The target is prefoldin subunit alpha from Candidatus Woesearchaeota.

Target sequence: MEDNTSGTGPNSSGKVSADQQDLQEKFAELQAHAARIKQLREQFEAIDGQQDEMLASKRNVAQLTKLAPGTEMLVPIGQGIYLKMASANPDILVSVGSGVVLEKTIEQANALLDEQVQELAELKQQVATQMQESVDRIEALESHFKGKDE

Starting binder sequence: MSEKEIAREFAEQVAAFVAFVKSNNQQLQELLKRAEKADSLEELAETQAEFDELQRQFDEFDEQYEKSSAELEKKFAEALREERR

This is the structural model for those sequences.
């Protein structure tokens, strides 16, 4: 009758083991949601940084529309060194990926930047929605623990 | 350390995590609505600074959460070893 001595005495050892498995599963679930939310926050920060760059570009394009042709401007070349230059052509060059650069009017460039800012804003919203889904799931987890505590 | 004590600490960790991420995400979503309605580059820049602040707050929380989670894992492992005896 060695099975009797292997138990820690209580007839509820199966229930204690089930309670420990449930706790272990809840802990793993919390850790998974924490990792998910952290990943989503990193994606949000990256998208936010891209949007900052686009908004800075919009500001620069807007300043170009205020300049008369041939107006001199300072162009940074690094390490606090600038060239004094003047635009030879009112059109600007826009990289569209894969090494392709297109000539655009200032109005066309501004419209492209507006579209990109809007697309990034929509991506930020999608990520925030996914974060809310994870928050809702961990709220269910919290409610489960409150229902067991007395 | 007893099973009840471990469960209590886990419940507290869940509650702290829920409270923080709910509040942080609600503020994030409110900022997104303000950014959508912004009428100027200055207003957008203000919302971008507030996004940065929410991210900094999240990073501080995440560091504290990772420490608390590691301590709880250690206590859980110790409790399992004691029951095995």
């Amino acid at each position: 009758m060695e099975d009797n001595t292997s138990g820690t005495g209580p007839n509820s050892s199966g229930k204690v083991s089930a309670d420990q498995q449930d706790l272990q599963e809840k802990f793993a679930e919390l850790q998974a949601h924490a990792a998910r939310i952290k990943q989503l926050r990193e994606q949000f920060e990256a998208i936010d940084g891209q949007q900052d760059e686009m908004l800075a570009s919009k500001r620069n394009v807007a300043q170009l529309t205020k300049l008369a042709p041939g107006t001199e401007m300072l162009v940074p070349i690094g390490q606090g060194i600038y060239l004094k230059m003047a635009s030879a052509n009112p059109d600007i060059l826009v990289s569209v990926g894969s090494g392709v650069v297109l000539e655009k009017t200032i109005e066309q460039a501004n419209a492209l930047l507006d579209e990109q800012v809007q697309e990034l804003a929509e991506l930020k919203q999608q990520v925030a929605t996914q974060m809310q889904e994870s928050v809702d799931r961990i709220e269910a987890l919290e409610s489960h623990f409150k229902g067991k505590d007395e | 350390m007893s099973e009840k004590e471990i469960a209590r600490e886990f419940a507290e960790q869940v509650a702290a995590f829920v409270a923080f991420v709910k509040s942080n995400n609600q503020q994030l979503q409110e900022l997104l609505k303000r950014a959508e309605k912004a009428d100027s580059l200055e207003e957008l820049a203000e919302t971008q600074a507030e996004f940065d602040e929410l991210q900094r707050q999240f990073d501080e929380f995440d560091e504290q959460y990772e420490k608390s989670s590691a301590e709880l894992e250690k206590k859980f492992a110790e409790a399992l070893r004691e029951e095995r005896r």

Nothing was tested in the laboratory: all structures and effects on binding are a model's predictions.

The first candidate changed the binder's alanine 11 to methionine, glutamine 29 to valine, glutamine 55 to methionine and aspartate 62 to glutamine. Predicted affinity decreased, so the starting design remained the reference, the best so far. Met55 lay against the target's Phe44 and Glu45 but could not replace the glutamine's hydrogen bond to Arg41, and neutral Gln62 gave up a salt bridge to target Lys38. These losses probably outweighed Met11's added contact with target Lys146.

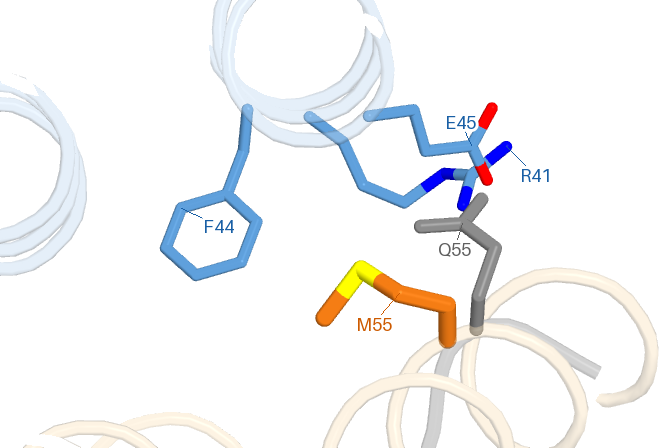
Glutamine 55 to methionine beside target Arg41, Phe44 and Glu45, with the old side chain gray, the new one orange and target residues blue. In every panel, a dashed line is a polar contact in that particular model; the text counts only contacts that most of the models share.

Changing leucine 41 to valine and glutamate 66 to methionine, both in the binder's second helix, also decreased predicted affinity. Leu41 had rested against the target's Lys58 and Arg59, and Glu66 had formed a salt bridge with its Lys38. Neither replacement held a contact, presumably because valine was too short and methionine lacked the charge.

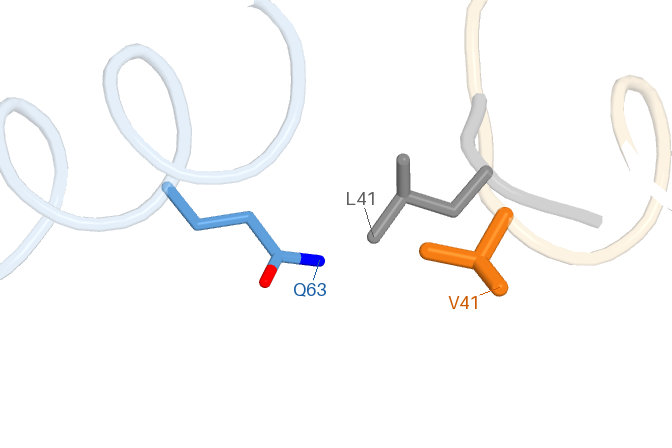
Leucine 41 to valine near target Gln63, with the old binder overlaid on the new pose.

The next candidate changed asparagine 24 to histidine, asparagine 25 to proline, glutamine 48 to methionine and glutamate 73 to alanine. Predicted affinity decreased sharply. The binder shifted, and the original side chains' hydrogen bonds to the target's Arg41, Gln132, Asp48, Asp52 and Gln31 disappeared. Proline, which lacks a backbone hydrogen to donate, may also have disturbed the first helix.

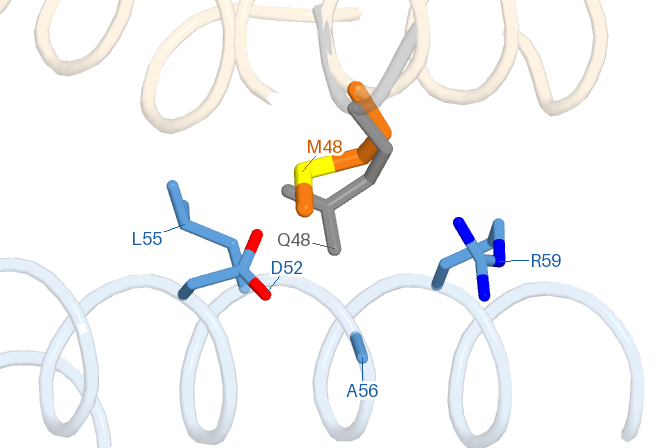
Glutamine 48 to methionine near target Asp52, Leu55 and Arg59, with the old binder overlaid on the new pose.

With phenylalanine 10 changed to tryptophan, asparagine 25 to methionine, leucine 28 to phenylalanine and leucine 72 to isoleucine, predicted affinity again showed a large decrease. Phe10 had nestled among the target's Leu23, Lys26, Phe27, Leu30 and Phe145, whereas the bulkier tryptophan kept only the phenylalanines, suggesting a poorer fit. Met25 traded the hydrogen bond to target Gln132 for contact with Met131, and Ile72 lost hold of target Phe27.

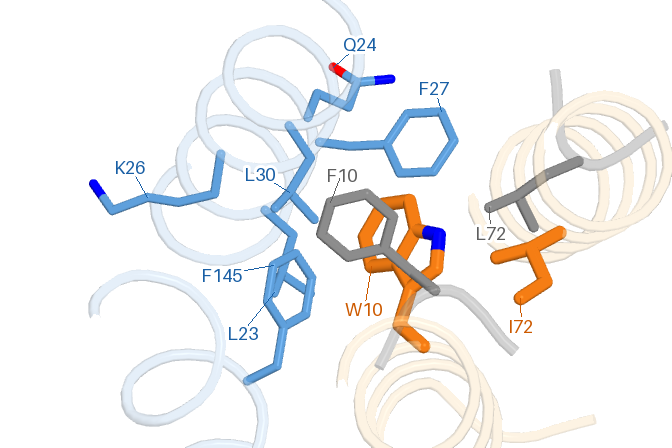
Phenylalanine 10 to tryptophan and leucine 72 to isoleucine around target Leu23, Phe27, Leu30 and Phe145.

Changing alanine 11 to tyrosine and serine 69 to alanine increased predicted affinity, and this candidate became the reference. Ala11, in the first helix, had reached only the target's Phe145, while tyrosine also covered Leu30, Glu142 and Lys146. A ring with a polar tip suits such a mixture of oily and charged surface. Since Ala69 gave up a hydrogen bond to target Gln31, tyrosine was the likelier source of the gain, though it was never tried alone.

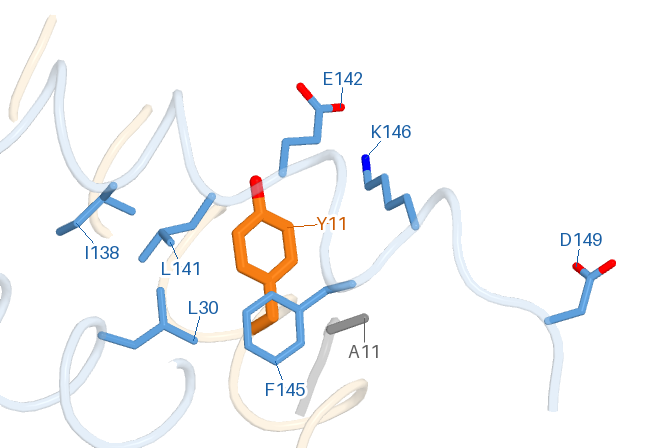
Alanine 11 to tyrosine among target Leu30, Glu142, Phe145 and Lys146.

Predicted affinity held roughly steady when valine 18 was changed to glutamine and leucine 80 to phenylalanine, so neither change was kept. Gln18 preserved contact with the target's Val135 and Ile138 and added a hydrogen bond to the Val135 backbone, perhaps only repaying the cost of shielding a polar group from water. Phe80 met target Gln24 just as leucine had.

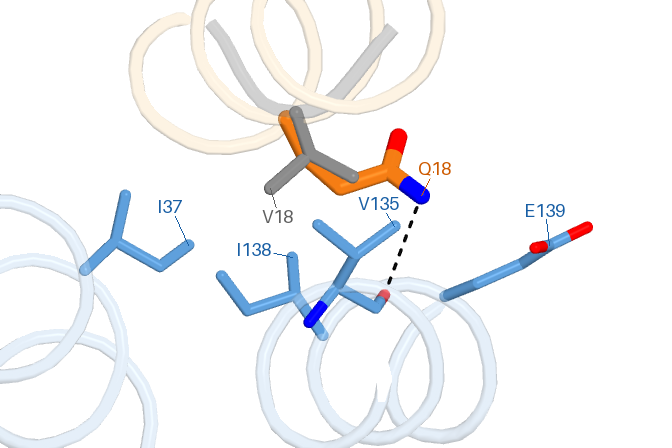
Valine 18 to glutamine beside target Val135, Ile138 and Glu139.

Another candidate changed valine 21 to threonine, aspartate 52 to lysine, phenylalanine 76 to methionine and arginine 85 to glutamine, leaving predicted affinity about the same. Thr21, shaped like valine, still touched the target's Ile37. Lys52 turned repulsion from target Asp48 and Asp52 into salt bridges, but Met76 lost target Leu23 and Gln24, retaining Phe27. The effects may have cancelled, or the salt bridges may have been worth little in competition with water.

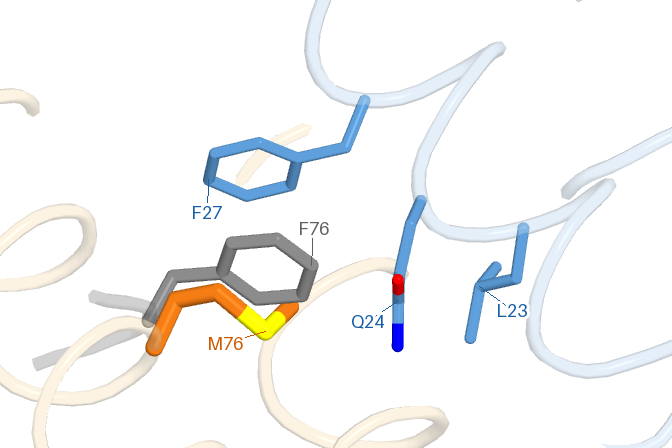
Phenylalanine 76 to methionine beside target Leu23, Gln24 and Phe27.

Changing leucine 44 to alanine, leucine 54 to phenylalanine, phenylalanine 76 to methionine and arginine 84 to aspartate decreased predicted affinity greatly. Ala44 no longer reached the target's Leu55, removing a hydrophobic contact, while Phe54 and Asp84 lost what had been only glancing contacts. Met76 behaved as in the previous candidate, which pointed suspicion toward the other changes.

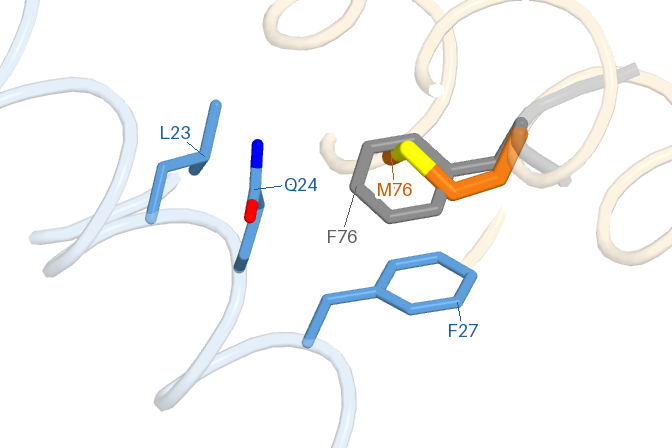
Phenylalanine 76 to methionine near target Leu23, Gln24 and Phe27.

Next came valine 14 to alanine, alanine 15 to serine, valine 18 to histidine and leucine 54 to serine. Predicted affinity increased, making this the new reference. Ser15, at a previously unengaged position, hydrogen-bonded to the target's Glu142. So did His18, which kept valine's contact with Ile138 and exchanged Val135 for Glu139. The smaller Ala14 left target Ile138 for Leu30, Glu142 and Phe145, possibly letting the helix settle closer. In the second helix, Ser54 hydrogen-bonded to target Arg41, which leucine had only grazed. Polar partners for charged target residues plausibly helped, but the contributions could not be separated.

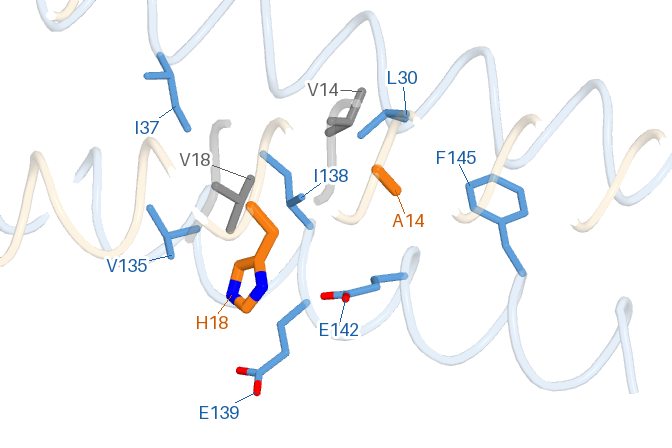
Valine 18 to histidine and valine 14 to alanine near target Leu30, Ile138, Glu139, Glu142 and Phe145.

A steep decrease in predicted affinity followed the changes of leucine 32 to glutamate, tyrosine 65 to valine, glutamate 83 to proline and arginine 84 to tyrosine. Glu32 lost the target's Gln125 and set a charge against its nonpolar Phe44. Val65 made neither tyrosine's hydrogen bond to target Gln31 nor its contact with Ala34. These seemed the likelier causes, since binder positions 83 and 84 had scarcely engaged the target.

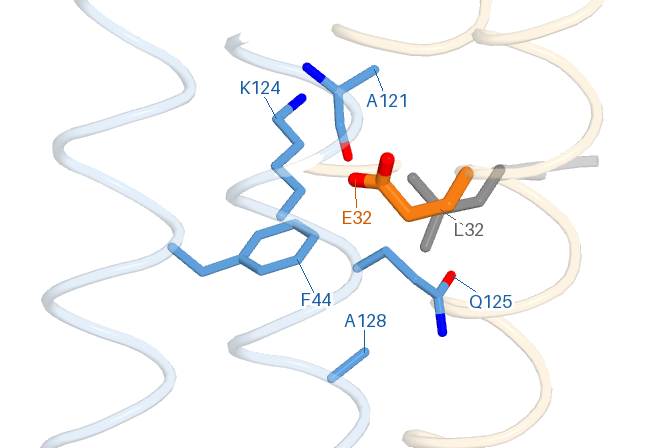
Leucine 32 to glutamate among target Phe44, Lys124 and Gln125.

Changing phenylalanine 76 to methionine and glutamate 83 to glutamine made no appreciable difference to predicted affinity. Here methionine touched the target's Leu23, Gln24 and Phe27, where the reference's phenylalanine met only Gln24, and Gln83 merely brushed the region around target Gln20. Extra contacts at this end did not guarantee a gain.

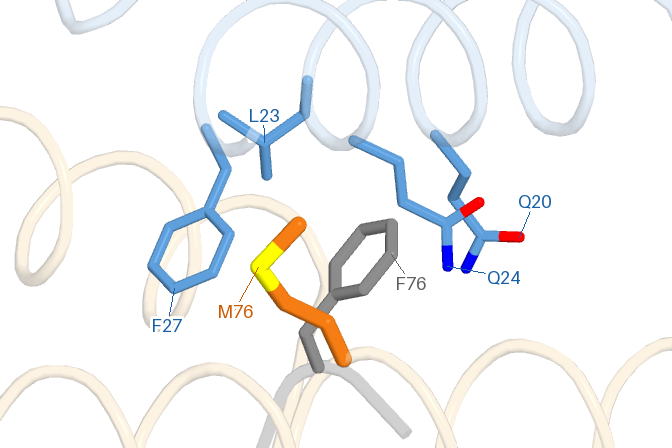
Phenylalanine 76 to methionine beside target Gln20, Leu23, Gln24 and Phe27.

When glutamate 3 was changed to methionine, phenylalanine 10 to arginine, valine 21 to leucine and glutamate 73 to tryptophan, predicted affinity decreased substantially. Arg10 abandoned the target's Leu23, Phe27 and Phe145, a greasy patch ill suited to a charged group. Met3 and Trp73 also disengaged, and Leu21 kept target Ile37 but lost Val135. As with tryptophan earlier, replacing Phe10 was a plausible but unisolated cause.

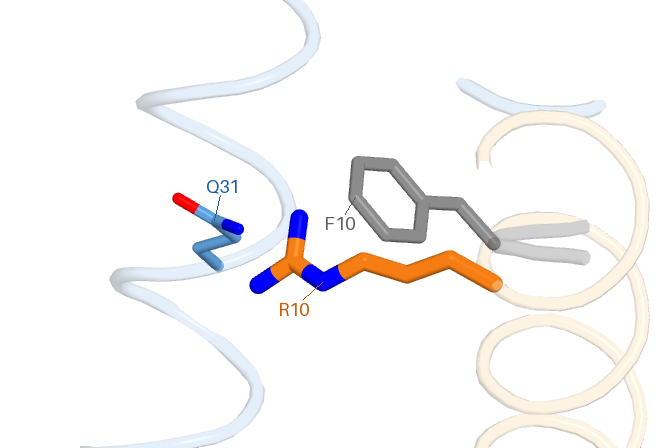
Phenylalanine 10 to arginine near target Gln31, with the old binder overlaid on the new pose.

The candidate changing alanine 7 to glutamate and phenylalanine 17 to leucine roughly matched the reference in predicted affinity. Leu17 retained the target's Ala34 and Ile138 and swapped Ile37 for Leu30, suggesting that this hydrophobic site did not require a ring. Glu7 kept target Leu23 but lost Lys148 and Asp149.

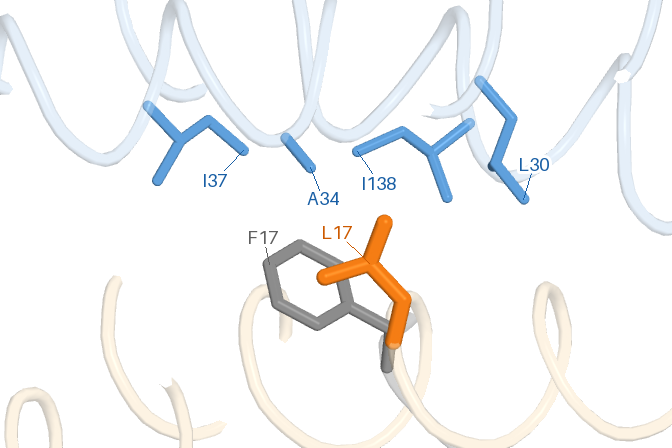
Phenylalanine 17 to leucine among target Leu30, Ala34, Ile37 and Ile138.

Changes of leucine 44 to phenylalanine, phenylalanine 51 to alanine, tyrosine 65 to proline and phenylalanine 76 to tyrosine decreased predicted affinity. Ala51 only skimmed the target's Phe44, against which the ring had rested. Pro65 lost the hydrogen bond to target Gln31 and may have strained the second helix. The binder's new Phe44 added target Val117, and Tyr76 added target Leu23 and Phe27, apparently without compensating.

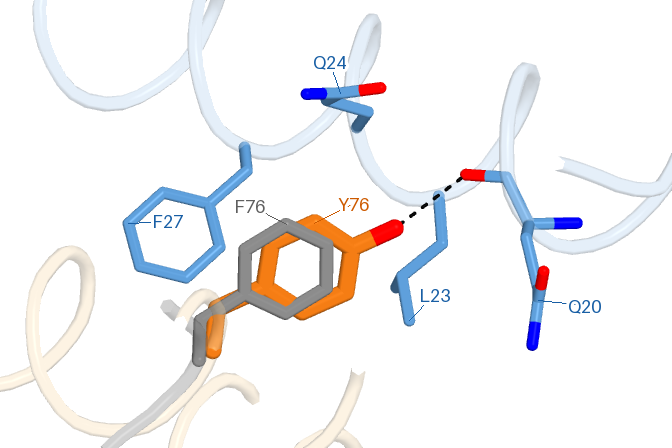
Phenylalanine 76 to tyrosine near target Gln20, Leu23, Gln24 and Phe27.

Changing phenylalanine 10 to tyrosine, asparagine 25 to tyrosine, leucine 28 to glutamate and phenylalanine 76 to tyrosine likewise decreased predicted affinity. The binder adopted a different pose, with Tyr10 leaving phenylalanine's patch for the target's Leu30 and Gln31. Tyr25 hydrogen-bonded to target Gln125 in place of Ala128 and Gln132. Glu28 exchanged contact with target Arg41 and Phe44 for a salt bridge to Lys124 and an unfavorable approach to Asp48. With the whole binder displaced, no single change could be blamed.

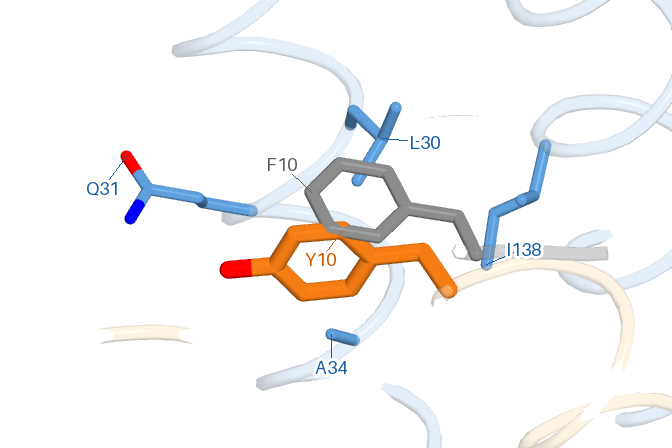
Phenylalanine 10 to tyrosine near target Leu30, Gln31 and Ala34, with the old binder overlaid on the new pose.

Glutamate 3 to leucine together with alanine 7 to serine left predicted affinity essentially unchanged. Leu3 still touched the target's Gln20, shedding both a hydrogen bond to Ser17 and repulsion from Asp19, which may have balanced. Ser7 only grazed target Leu23 and Phe145. The start of the first helix appeared tolerant.

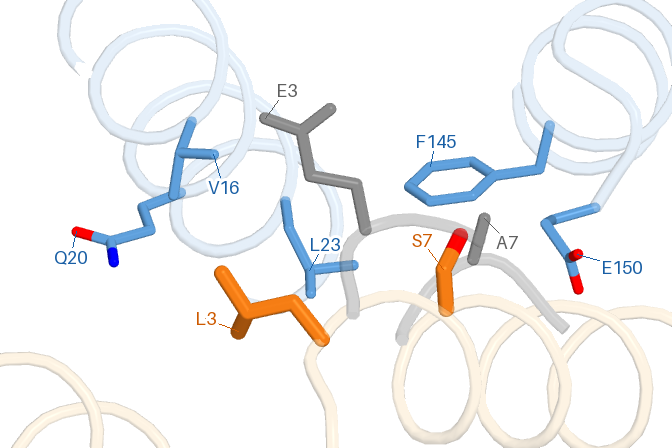
Glutamate 3 to leucine and alanine 7 to serine near target Gln20, Leu23 and Phe145, with the old binder overlaid on the new pose.

The best design carried Tyr11, Ala14, Ser15, His18, Ser54 and Ala69. Its predicted affinity was far above that of the starting binder, and its interface was modelled with confidence.

Final binder sequence: MSEKEIAREFYEQASAFHAFVKSNNQQLQELLKRAEKADSLEELAETQAEFDESQRQFDEFDEQYEKSAAELEKKFAEALREERR

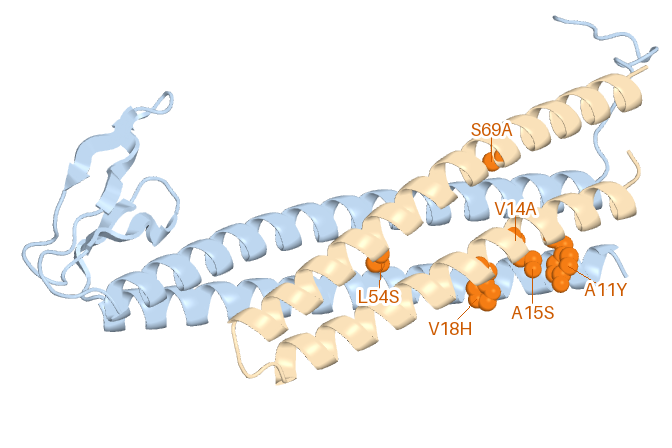
The final complex, with the target pale blue, the binder pale orange and side chains that differ from the start as orange spheres.

Although changes always came in groups, the predictions favor a consistent pattern. On the binder's first helix, they favor phenylalanine at position 10 against the target's Leu23, Phe27 and Phe145, tyrosine at 11 over Phe145 and Lys146, a small residue at 14 and a hydrophobic one at 17. Hydrogen-bond donors such as Ser15 and His18 suit target Glu142. Farther along, the binder's Leu28, Leu32 and Phe51 cover target Phe44, while its Leu41 and Leu44 reach target Arg59 and Leu55, respectively.

Around these contacts, the predictions favor matched polar groups: binder Asn24, Ser54 and Gln55 for target Arg41, acidic residues at 62 and 66 for Lys38, Asn25 for Gln132, Gln48 for Asp48 and Asp52, and Tyr65 for Gln31. Binder positions 3, 7 and 80 allowed some latitude, and 76 accepted methionine. The predictions argue against putting charges on the hydrophobic patches, shortening the side chains that cover them, trading established polar pairs for nonpolar bulk, and placing proline within a helix.